# A nanobody against a probable molybdenum cofactor guanylyltransferase

The starting design was a 117-residue nanobody (VHH), modelled with its CDRs and one framework face against a probable molybdenum cofactor guanylyltransferase from Methanomicrobiaceae. All structures and binding outcomes here were computed, and none was measured.

Target sequence: MKILMRSGIILAGGEARRAGGREKYFFSHCGATFISLLVSTLNEIVDEVIIVVRDTDQCHRFSEIAGVRVVPDRHKGRGPVGGIHAGVCEAEGDFLFAVACDMPCVSGDVIDYLFHAAEGFDAAIPRWENGMTEPLHAVYRRQALVRRFAGTEARSMRDLMSGLSVNYVDCDLLRRFDPELLTFTNINNEEDYIRLRAVYPEE

Starting binder sequence: EVQLVESGGGLVQPGGSLTLSCAASGFTFSSYSMAWYRQAPGKKRELVAYISRKGITAYMKSVKGRFTISRDNAKNSVYLQMNSLRAEDTAVYYCAAGGSIGRPSYWGQGTLVTVSS

A model of the two together, with the target as the first chain:
């Protein structure tokens, strides 16, 4: 019998916008409401949740959320790569789901599918028809990331992914679980979240 | 004790059909997603078909339209109907359960499917 543990990594440490980069980064401020929504969904799918904040000064921000660990991004200036690195250093799971904190509508079924799809690969990453990917809504094999971070420095998510064996999962396939793909929706504030849920109620 | 026991593998000609079965015991079957994986010699293990706790299915591109995953929660079983088999479908097929809070993923021992003239 093989036992596989799962970790969730919530990137809450503000993302640097990379000029001229191939992947978009969002500068994102997430309050306790969005973090709590993410934690609630992830607790149904993973065995531990780690929240990566910008620095040590921010480690207290989510201390009232039960059952999570809050850690600082000690590799500042590297955007989400630094956040994932910090999460990898703390995680005990064989596979890690990494998500940006401005995606409060994540689908547990989509996440569970991505964990299955990552088996046999270093990562399972959603990919749109136009070739854009969702590396901040994706599953990674922890040991593959450990090996990758021991090698040449990754300056972007594209650099990080280029060192991995990736199963790219068509977003159209994921509509089976989430027809509107709300799981990928970036939301800036609670009012927009409430408006979205008035149109698309939770199931 | 948790067990996943696959059966139904064998030798079949190209274009033929097989049904794989997986009998589960030792856990609350209805609380788990179920999947079939395959591994050909020298290849990575890959997800072939997935079925959620609610019965929602998904398939890898190369088998979509040819394979059907189903589950019977009353019998604690998951099935893979494989039609229009091709030589590249030759692999050991594994049944797996996963994706539940505080509970491990489980794997079967595998069943060999050989597609050959």

Numbering ran sequentially along each chain, with no antibody scheme. The binder sat across the target helix bearing D112, Y113 and H116, meeting it with S33, A35, Y37, L47 and Y50. Binder I56, T57 and A58 reached a second helical patch at target L173, R176 and F177. CDR3 extended from target E44 to the target's N-terminal strand. Each mutant was made from, and compared with, the best design so far, called the incumbent.

## CDR2 and the start of CDR3

For the binder carrying Y50F and R53S, predicted association with the target was disfavored relative to the incumbent. In CDR2, F50 kept the packing against target D112, Y113, H116 and F177, but lacked the hydroxyl that had hydrogen-bonded to D112. Binder R53 had only grazed target D109, and S53 made no steady contact. Framework K44 also lost its packing against target G120. The missing hydrogen bond was a plausible cause, though removing a positive charge near an aspartate could also have mattered.

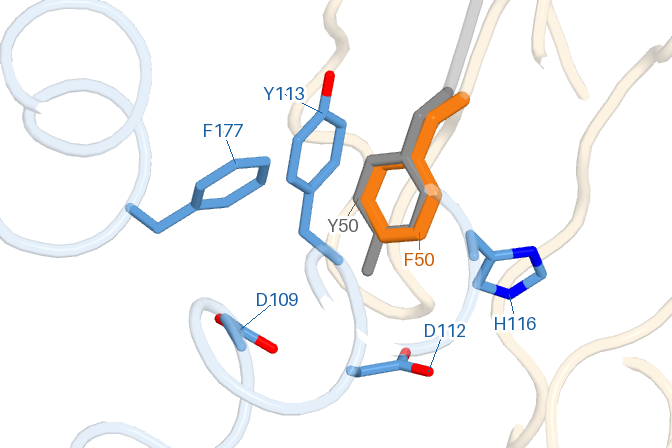
Y50F beside target D109, D112, Y113, H116 and F177, with the old side chain gray, the new one orange and target residues blue. These views use one predicted model apiece and draw its polar contacts as dashes; the discussion ignores those that don't recur across predictions.

Introducing A58I and G98Y brought a large decline in predicted binding. In CDR2, A58 had nestled against target Y113, L173 and F177, while G98 in CDR3 had lightly touched target R6, D112 and H116. The mutant could not be placed reliably on the target. Either larger side chain might have crowded the interface, and the pair did not separate their effects.

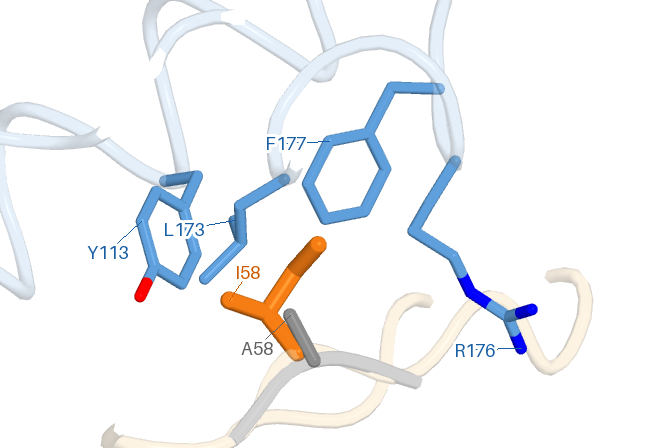
A58I laid onto the incumbent's pose, with target Y113, L173, R176 and F177.

For modelled binding to the target, Y50V was very harmful. No dependable pose remained. Valine, short and branched, probably could neither span the target surface from Y113 and H116 to F177 nor replace the hydrogen bond to D112.

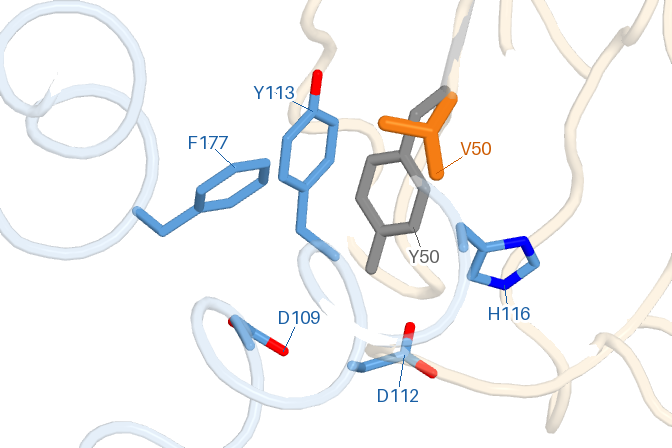
Y50V laid onto the incumbent's pose, with target D109, D112, Y113, H116 and F177.

G98M on its own seemed to hurt predicted binding severely. The binder's placement became uncertain. Glycine's faint contact with target R6, D112 and H116 may have reflected a gap too narrow for a long side chain, or a backbone shape that glycine adopts most easily.

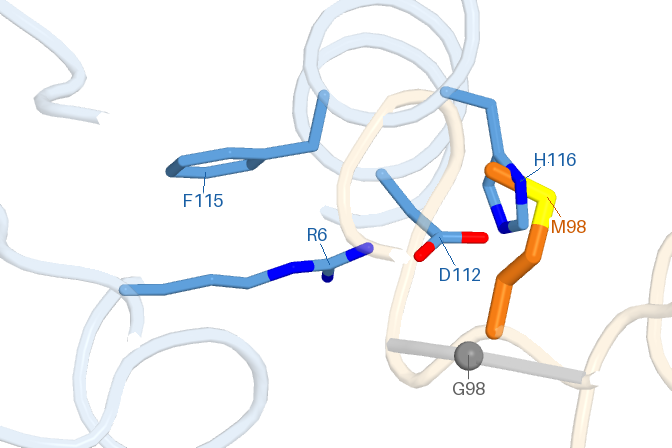
G98M laid onto the incumbent's pose, with target R6, D112, F115 and H116.

The G99E mutant was predicted to lose much of the incumbent's affinity. This neighboring CDR3 glycine had skimmed target R6, E44, I45 and D112, and the mutant had no trustworthy pose. Glutamate added both bulk and a negative charge near two acidic target residues, and either could have been responsible.

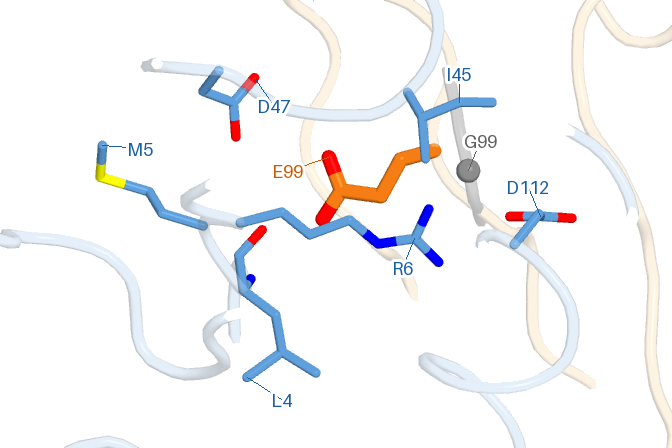
G99E with target L4, M5, R6, I45, D47 and D112.

With S33I and G98W, computed association was strongly disfavored relative to the incumbent. In CDR1, S33 had hydrogen-bonded to target D112 and H116, which an isoleucine side chain cannot do. Tryptophan meanwhile put a large ring where G98 had lain near those same residues. The complex was not reliably modelled, and neither substitution could be singled out.

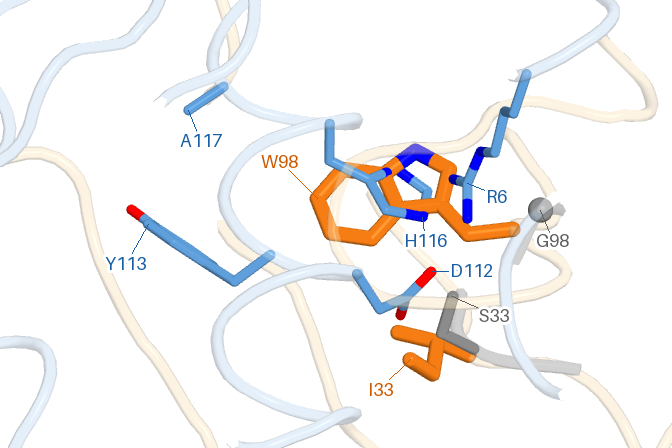
S33I and G98W laid onto the incumbent's pose, with target R6, D112, Y113, H116 and A117.

Introducing G98F and G102P gave a steep drop in expected binding. Binder G102 had only brushed target D47, and the mutant found no convincing placement. Phenylalanine might have crowded target R6, D112 and H116, while proline might have restricted the CDR3 backbone. Their shares of the loss were unknown.

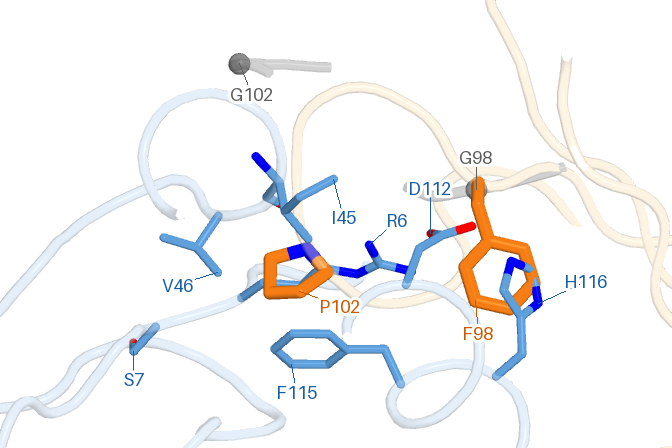
G98F and G102P laid onto the incumbent's pose, with target R6, S7, I45, V46, D112, F115 and H116.

## Along CDR3

For predicted binding, S100Y was essentially inconsequential. Binder S100 had made glancing contact with target E44 and D47, and Y100 merely grazed E44. Binder K44 lost its packing against target G120. The ring apparently found room but little to grip, and the substitution was not kept.

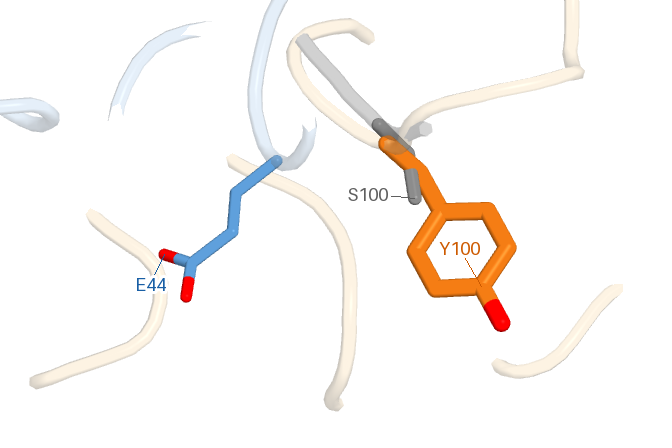
S100Y with target E44.

G98H appeared to hurt modelled binding badly. The light contacts with target R6, D112 and H116 gave way to an uncertain pose. A polar ring had now fared like the flexible, nonpolar methionine, suggesting that space or backbone geometry mattered more here than polarity.

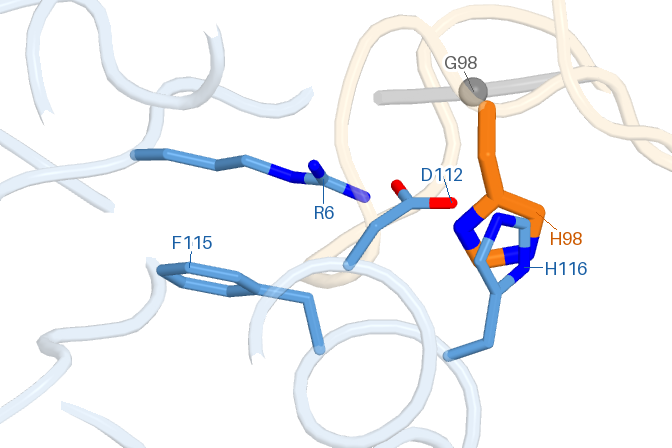
G98H laid onto the incumbent's pose, with target R6, D112, F115 and H116.

The S105Y mutant was expected to keep roughly the incumbent's affinity. Binder S105 had rested against L4 in the target's N-terminal strand, and Y105 kept that contact while reaching target H116. The contacts did not explain why the extra packing brought no gain. The starting design remained the incumbent.

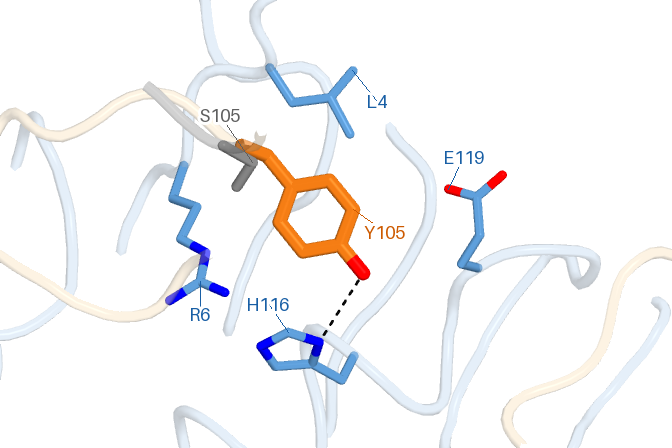
S105Y with target L4, R6, H116 and E119.

## CDR2 against the helices

For the binder carrying Y50N, predicted association was heavily disfavored relative to the incumbent. No reliable pose emerged. Asparagine can form hydrogen bonds, but it was probably too short to reproduce tyrosine's bond to target D112 or its packing against Y113, H116 and F177.

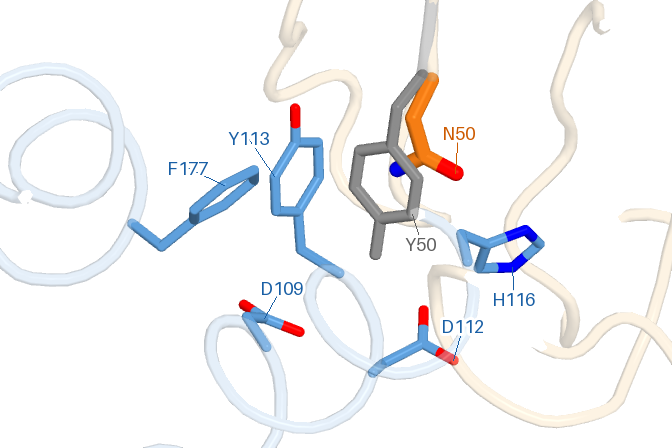
Y50N laid onto the incumbent's pose, with target D109, D112, Y113, H116 and F177.

Introducing Y50M produced a large decline in computed binding. Again the pose was in doubt. Methionine offered length and hydrophobicity, but apparently these could not replace a flat ring among the target's aromatic residues and a hydroxyl directed at target D112.

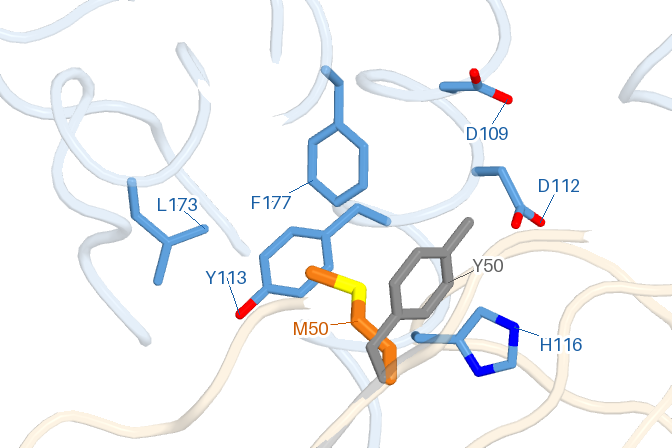
Y50M laid onto the incumbent's pose, with target D109, D112, Y113, H116, L173 and F177.

## CDR3 between target E44 and the N-terminal strand

For predicted binding to the target, I101G was beneficial. Binder I101 had leaned on target N43 and E44, whereas G101 formed a backbone-to-backbone hydrogen bond with E44. Removing a branched hydrophobic side chain from this polar patch probably let the main chains approach each other. This mutant became the incumbent.

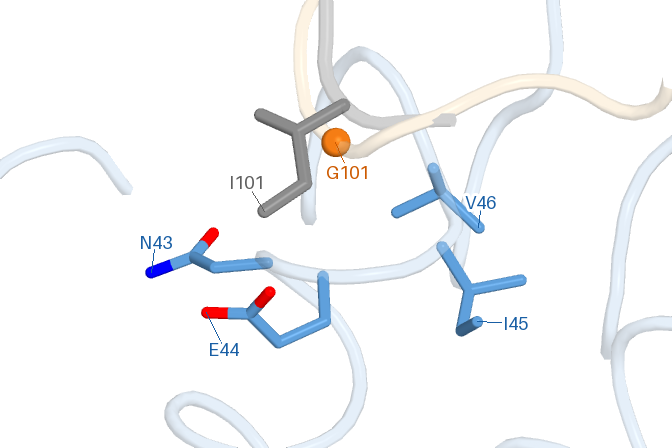
I101G with target N43, E44, I45 and V46.

P104S and Y106F, added on top of I101G, seemed to help modelled binding. Binder P104 had packed against target I3, while S104 instead hydrogen-bonded to the target loop residue D47. Binder F106 retained the contact with target M1 and also picked up I3. The pair thus matched a hydroxyl to a carboxylate and a nonpolar ring to nonpolar side chains, although neither substitution was tested alone. Both were carried into the new incumbent.

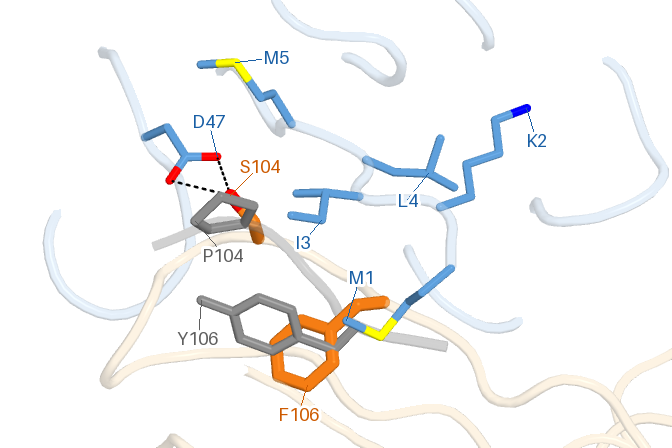
P104S and Y106F with target M1, K2, I3, L4, M5 and D47.

## Around target D112 and H116

The Y50Q mutant was predicted to lose a great deal of affinity relative to this incumbent. It could not be positioned with confidence. Glutamine reaches farther than asparagine, but its amide presumably still could not supply both the bond to target D112 and the broad packing against Y113, H116 and F177.

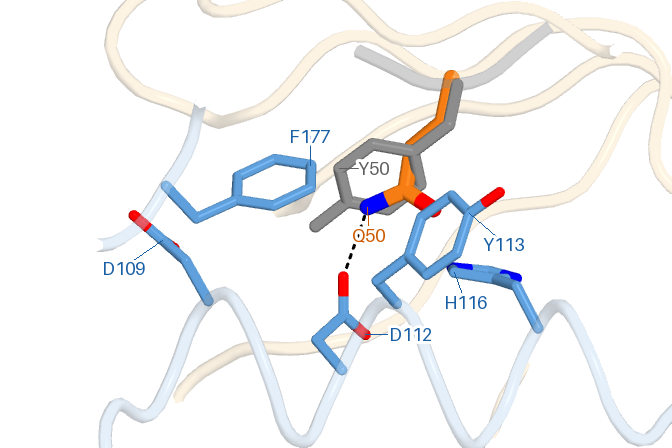
Y50Q with target D109, D112, Y113, H116 and F177.

For the binder carrying S33K and S105L, computed association was strongly disfavored relative to the incumbent. Binder K33 lay against target D112 but, despite its complementary charge, lost serine's hydrogen bonds to D112 and H116. In the incumbent, S105 had by now formed a backbone-to-backbone hydrogen bond with target L4, and L105 replaced this with packing against L4 and H116. Binder A35 also lost contact with target H116, and binder K44 traded its hydrogen bond to target S165 for packing against G120. These scattered changes suggested that the binder had shifted, but did not show which substitution was responsible. Neither was kept.

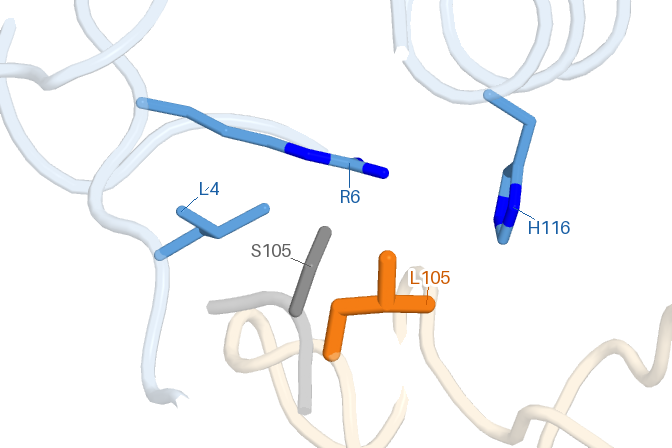
S105L with target L4, R6 and H116.

## The whole interface

The best-ranked design carried I101G, P104S and Y106F. Its predicted binding was far better than that of the start, and its interface was modelled with confidence.

Final binder sequence: EVQLVESGGGLVQPGGSLTLSCAASGFTFSSYSMAWYRQAPGKKRELVAYISRKGITAYMKSVKGRFTISRDNAKNSVYLQMNSLRAEDTAVYYCAAGGSGGRSSFWGQGTLVTVSS

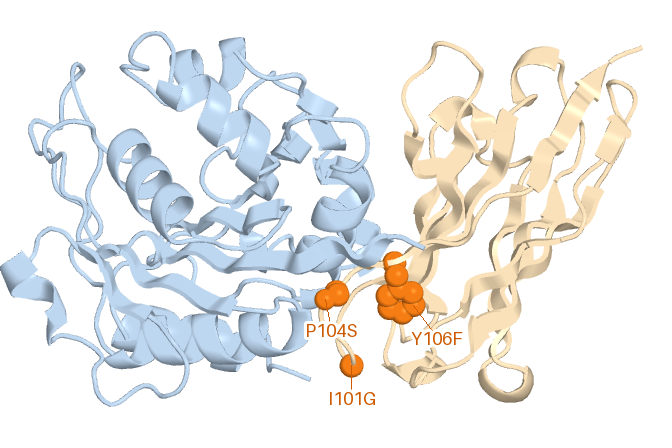
The whole final complex, with the target pale blue, the binder pale orange and side chains that differ from the start as orange spheres.

The predictions favored a binder fitted closely around target D112, Y113 and H116. Binder position 50 did best as tyrosine, which combined aromatic packing with a hydrogen bond to D112. Small, polar S33 bonded to D112 and H116, supported by framework A35, Y37 and L47, while binder I56, T57 and A58 covered the helix bearing target R176 and F177. The case for small residues at 33 and 58 rested on their contacts and on paired substitutions only.

In CDR3, the predictions favored glycine at 98, 99 and 101, although the backbone bond from G101 was no longer evident in the final model, where S100 packed against target E44. They also favored serine at 104, facing target D47, together with phenylalanine at 106, against target M1 and I3. The backbone of binder S105 paired with target L4. Positions 100 and 105 each tolerated tyrosine in the starting design without predicted gain. The clearest things to avoid were nonaromatic replacements at 50, bulky side chains at 98, glutamate at 99, and lysine at 33 combined with leucine at 105.